The binder covers a stretch of β-strands and adjoining loops on a DUF6188 family protein from Paenibacillus. This surface mixes aromatic and small aliphatic side chains with polar and charged ones, and it includes a glycine-rich loop.

Target sequence: MQRNTSNINFVSVIGQKVNEINRMYPILILDDGHLTIECPWRLRKGNRVIVGQPETKIEDKKDKAFLEFEEALVGNTIKDIIHYEDISDLSVAFDGDVYLDLFHDSSWYEGWQLQGPGSFFVVSTPGGGYSHWKED

The starting design is a 90-residue minibinder built from helices and strands.

Starting sequence: MSRRQELYHRLLPILREFHRELRDAILAGEVPDEEVAAFFAERDPGIDALLEAEGIDYIRVEQDGRRYYLVFYNAAEEEVGRLRLPGFDR

All structures here are predicted, and every binding outcome is computed from their interfaces rather than measured. Each mutant is made from, and compared with, the best design so far, called the current lead. The first lead is the starting design, which the model cannot place reliably on the target. Target residues are always identified as such; all others belong to the binder.

## Mutant 1: Y69Q

If Y69Q is introduced into the binder, binding to the target is predicted to weaken. The substitution trades an aromatic ring in strand 2 for a smaller, flexible amide. Neither design docks convincingly, so no particular contact can account for the decline.

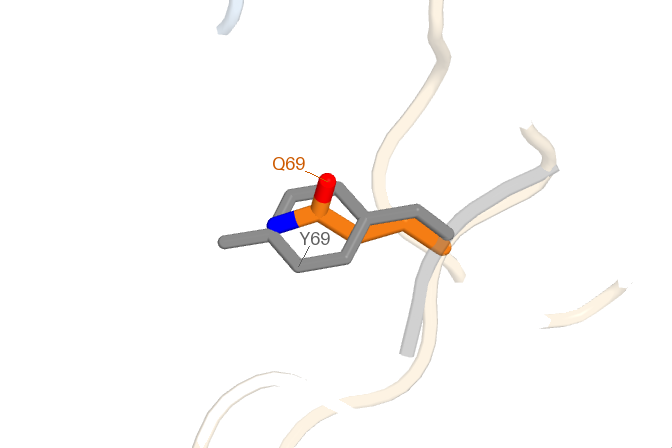
Y69Q, with the old binder laid onto the new pose, the old side chain gray and the new one orange; target residues, blue elsewhere, are too distant to be drawn. These views use one predicted model apiece and draw its polar contacts as dashes; only those that persist from model to model count as bonds in the text.

## Mutant 2: L83K

The L83K variant looks, in prediction, like a worse binder than the current lead. Its placement remains uncertain. Lysine puts a charge at a hydrophobic position of strand 3, which could be costly if that side chain needs to be buried.

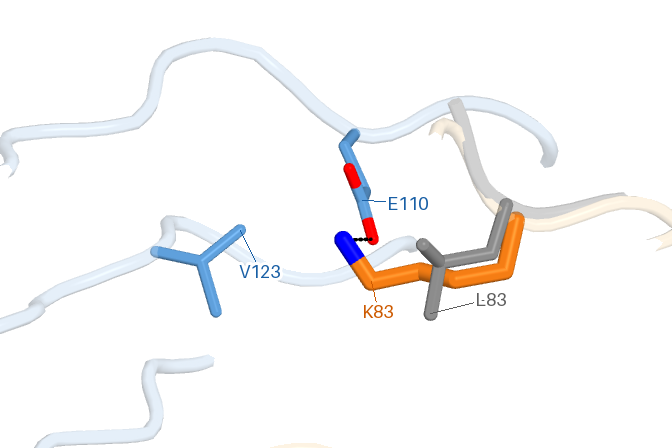
L83K near target E110 and V123, with the old binder laid onto the new pose.

## Mutant 3: E79M

Given E79M, predicted binding to the target drops. A loop glutamate gives way to a nonpolar side chain of similar length. The lost charge may matter, but there is no dependable complex in which to check.

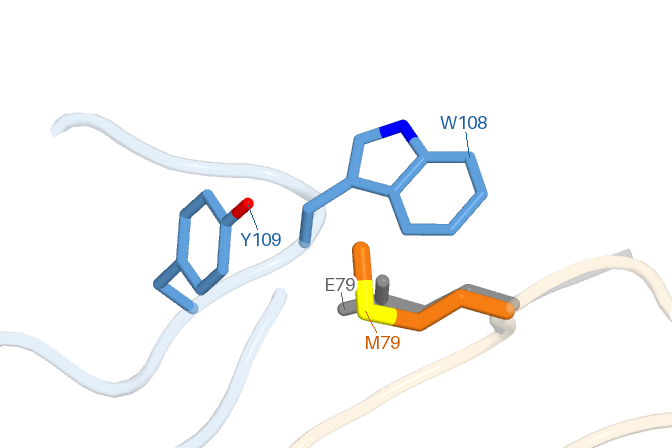
E79M near target W108 and Y109, with the old binder superposed on the new pose.

## Mutant 4: E79P

Per the model, E79P probably lowers affinity for the target. Docking is again unresolved. Proline restricts the backbone and methionine does not, so their shared result may reflect removal of the acidic group from this loop.

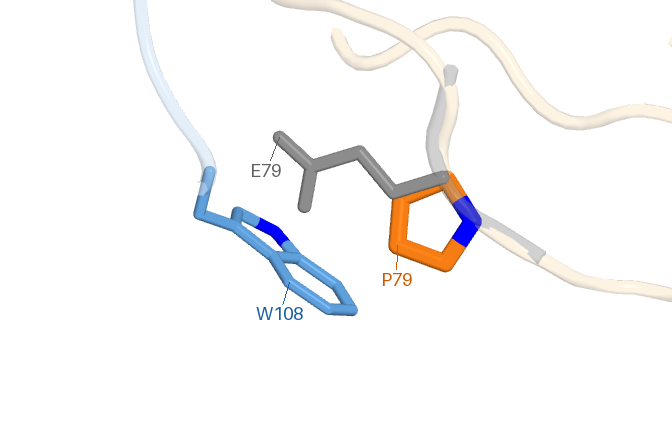
E79P near target W108, with the old binder superposed on the new pose.

## Mutant 5: Y8K

With Y8K introduced, binding is expected to weaken. Helix 1 exchanges a broad aromatic surface for a flexible, charged chain. Poorer packing is a plausible cause, although neither design has a settled position on the target.

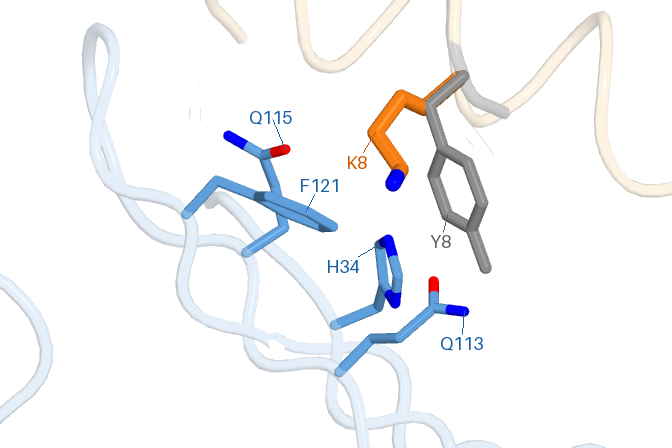
Y8K near target H34, Q113, Q115 and F121, with the old binder laid onto the new pose.

## Mutant 6: G81I and L83Y

The variant with G81I and L83Y looks like neither a better nor a worse binder than the current lead in the model. Both substitutions add bulk to strand 3 with residues well suited to β-structure, yet no reliable interface emerges. Their separate effects are unknown, and neither is kept.

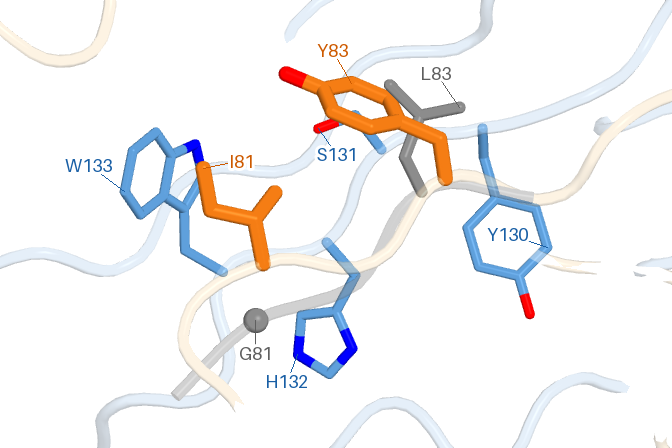
G81I and L83Y with target Y130, S131, H132 and W133.

## Mutant 7: G81D and P86Q

Computed binding, given G81D and P86Q, drops. Strand 3 gains a charge and the following loop loses a rigid proline. With the complex still undefined, the loss cannot be assigned to either substitution.

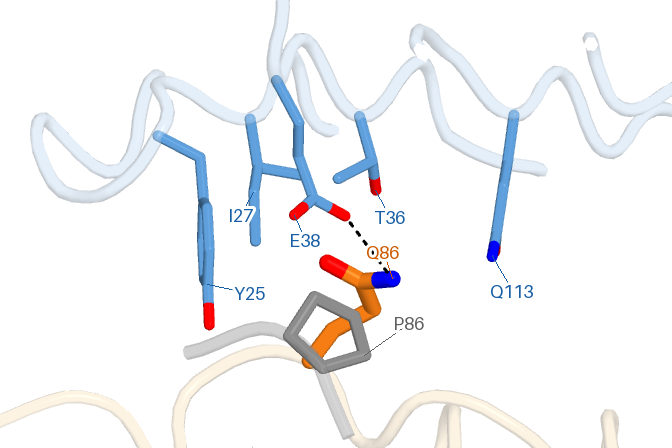
P86Q near target Y25, I27, T36, E38 and Q113, with the old binder laid onto the new pose.

## Mutant 8: R4E

According to the model, R4E probably lowers affinity. The substitution reverses a charge near the start of helix 1, but neither design yields trustworthy contacts to explain the result. The starting design remains the current lead.

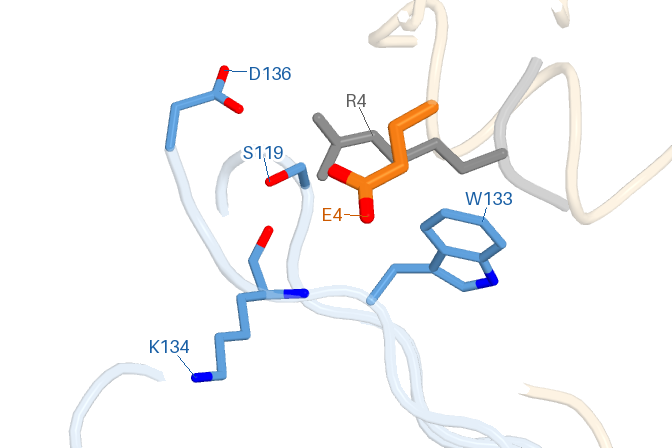
R4E with target S119, W133, K134 and D136.

## Mutant 9: L12M

If L12M is introduced, binding is predicted to improve. The binder now takes a well-defined position, with M12 in helix 1 resting against target T125. Methionine is hydrophobic like leucine but longer and unbranched, which may let it fit this part of the surface better. This mutant becomes the current lead.

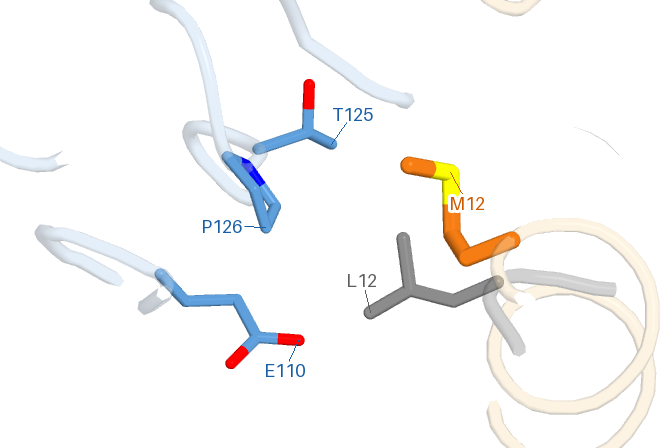
L12M with target E110, T125 and P126.

## Mutant 10: H9Q

In prediction, the H9Q variant looks no better and no worse than the current lead. H9 in helix 1 only grazes target E110, and glutamine makes no lasting contact. Neighbouring Y8 also loses its packing against target E110, so these contacts appear to contribute little here. H9 stays.

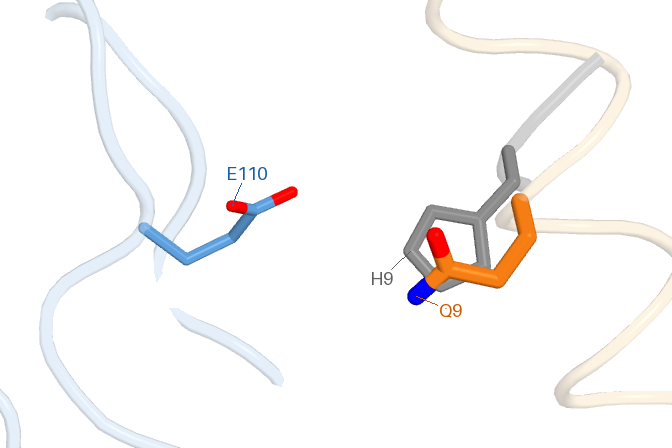
H9Q with target E110.

## Mutant 11: E79D

Modelled binding, given E79D, stays level. E79 lies against target K134, whereas the shorter aspartate forms a salt bridge and a backbone hydrogen bond with it. Such polar contacts compete with water and may yield little net gain. The result fits a preference for an acid in this loop, though methionine and proline were tried in an earlier lead. E79 is retained.

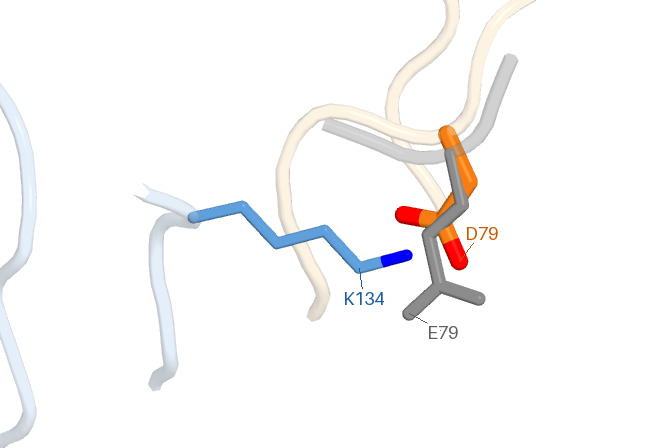
E79D with target K134.

## Mutant 12: P86R

Per the model, P86R probably boosts affinity for the target. Arginine keeps the loop's packing against target G129 and adds a hydrogen bond to the backbone of target G127, in a glycine-rich stretch where main-chain groups are accessible. R82 gains a backbone hydrogen bond to target S131, while R84 loses its salt bridges with target E85 and D86, and E79 leaves target K134. The benefit could come from the new bonds or from releasing the constraint of proline. P86R joins L12M in the current lead.

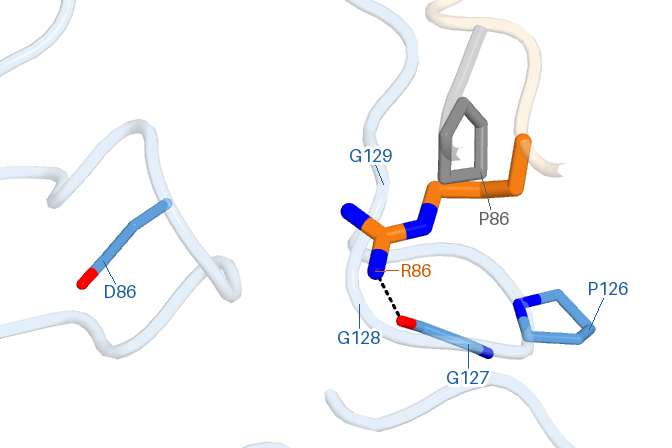
P86R with target D86, P126, G127, G128 and G129.

## Mutant 13: R67Q

If R67Q is introduced, binding is expected to stay about the same. R67 in strand 2 leans on target E85, while the shorter, neutral glutamine has no persistent partner. That contact seems dispensable in this lead, and the substitution is not carried forward.

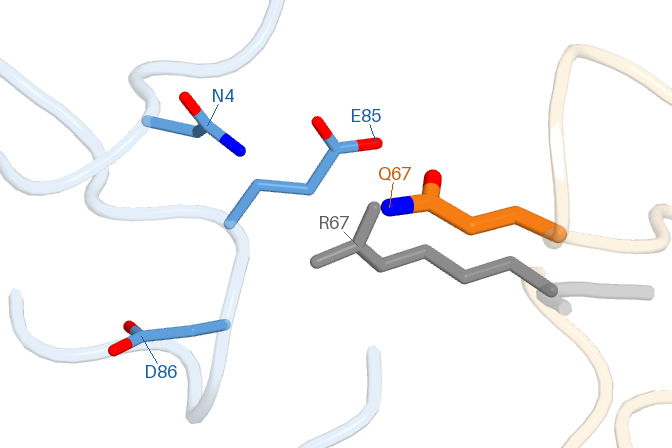
R67Q with target N4, E85 and D86.

## Mutant 14: R86T

The R86T variant looks on a par with the current lead in predicted binding. Threonine only brushes target G128 and G129, and the hydrogen bond to target G127 disappears, as does the one from R82 to target S131. In possible compensation, Y69 and R84 pack against target E85, and R84 regains its salt bridge with target D86. The earlier gain at position 86 may therefore owe more to removing proline than to arginine itself. R86 stays.

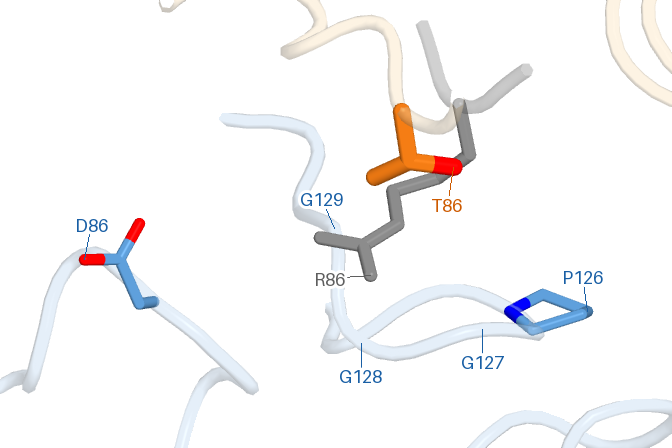
R86T with target D86, P126, G127, G128 and G129.

## Mutant 15: R4Q

Given R4Q, predicted binding drops. R4 in helix 1 lies against target S119 and W133 and hydrogen-bonds to the backbone of target K134; with glutamine, the binder can no longer be placed reliably. Arginine can rest along an aromatic ring while reaching a backbone carbonyl. Since glutamate also fares worse here, its length, its positive charge or both probably matter. R4 is retained.

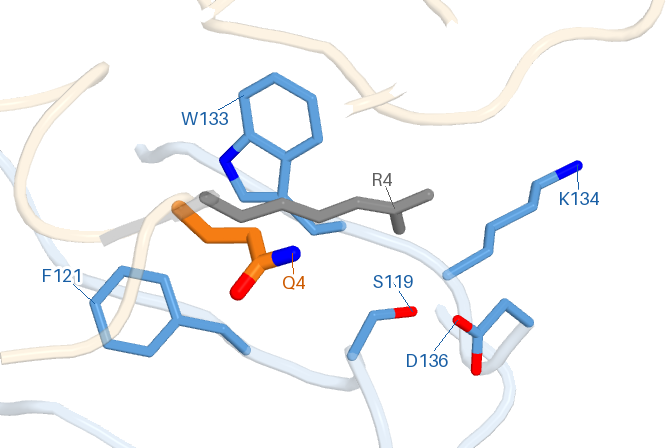
R4Q with target S119, F121, W133, K134 and D136.

## Mutant 16: R84E

The model indicates that R84E probably boosts affinity by a large margin. In strand 3, R84 hydrogen-bonds to the backbone of target E85 and D86 and packs against target G129 and Y130. Of these contacts glutamate keeps only the one with target G129, but it preserves the main-chain pairing with target Y130 and adds a backbone hydrogen bond to target T125.

Elsewhere, hydrogen bonds form from S2 to target Q115, from R4 to the backbone of target S119 and from Q5 to target Q113, while R86 loses its bond to target G127. Simple charge matching would not favor glutamate near the target's acidic loop. One interpretation is that releasing position 84 from that loop lets the whole binder seat better. R84E enters the current lead.

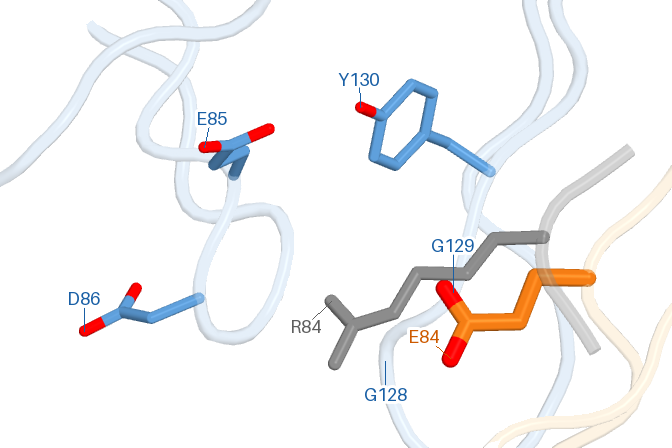
R84E with target E85, D86, G128, G129 and Y130.

## Mutant 17: L11I and L22F

If L11I and L22F are introduced together, binding is predicted to improve. Neither helix 1 position touches the target consistently, before or after. E79 returns to target K134, while the hydrogen bonds just gained by S2, R4 and Q5 are lost. These contacts do not readily explain the improvement. Altered packing within the binder is possible, but neither substitution can be credited alone. Both are carried forward.

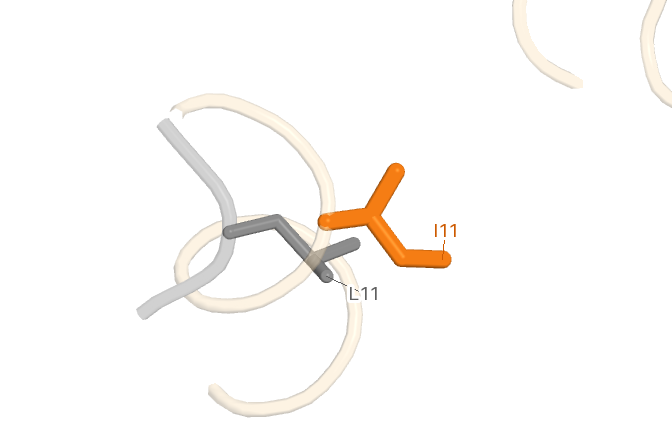
L11I, with no target residue near enough to be drawn.

## Mutant 18: L7E and E84K

The variant with L7E and E84K looks, in prediction, like a far worse binder than the current lead. Beforehand, L7 in helix 1 packs against target W133, and E84 lies on target G129 and Y130 and pairs with the latter's backbone. Afterwards, no dependable complex remains. L7E puts a charge at a hydrophobic contact, and E84K restores a positive charge where arginine did less well than glutamate. Either or both could be responsible, and neither is kept.

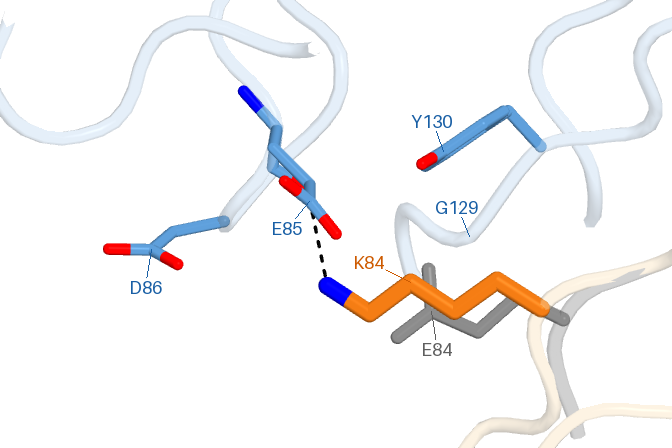
E84K with target E85, D86, G129 and Y130.

## The final design

The best design overall is mutant 17, which carries L11I, L12M, L22F, R84E and P86R. It is predicted to bind far better than the starting design, and its interface is modelled with confidence.

Final sequence: MSRRQELYHRIMPILREFHREFRDAILAGEVPDEEVAAFFAERDPGIDALLEAEGIDYIRVEQDGRRYYLVFYNAAEEEVGRLELRGFDR

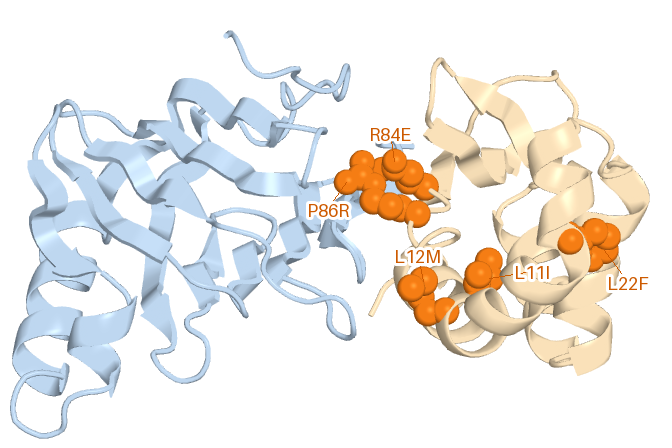
The final complex, with the target pale blue, the binder pale orange and the side chains that differ from the start as orange spheres.

## What the target wants from a binder

The predictions favor a strand that pairs with the target's backbone, beside a helix that covers its aromatic surface. V80, R82 and E84 in strand 3 make main-chain hydrogen bonds with target K134, H132 and Y130, respectively. R4, L7, F72 and V80 gather around target W133. Y8 spreads across target F121, V123, T125 and S131 and hydrogen-bonds to target E110, while Y69 engages target Y130, L83 meets target S131 and M12 now rests on target P126.

The favored side chains are arginine at position 4, methionine at 12 and glutamate at 84, which gives the largest predicted gain. Position 86 accepts arginine or threonine beside the target's glycine-rich loop, and I11 with F22 helps as a pair without steady target contact. Tyrosines at 8 and 69, an uncharged, hydrophobic residue at 83 and an acid at 79 also appear worth keeping, although that evidence comes mostly from designs with uncertain docking.

The predictions argue against replacing R4 with glutamine or glutamate, placing lysine at 8 or 83, keeping proline at 86, or putting a positive charge at 84 despite the acidic target residues nearby. A charge at position 7 is also suspect, though it was never tested alone. Added polar contacts are no guarantee of better predicted binding, as the salt bridge made by D79 shows.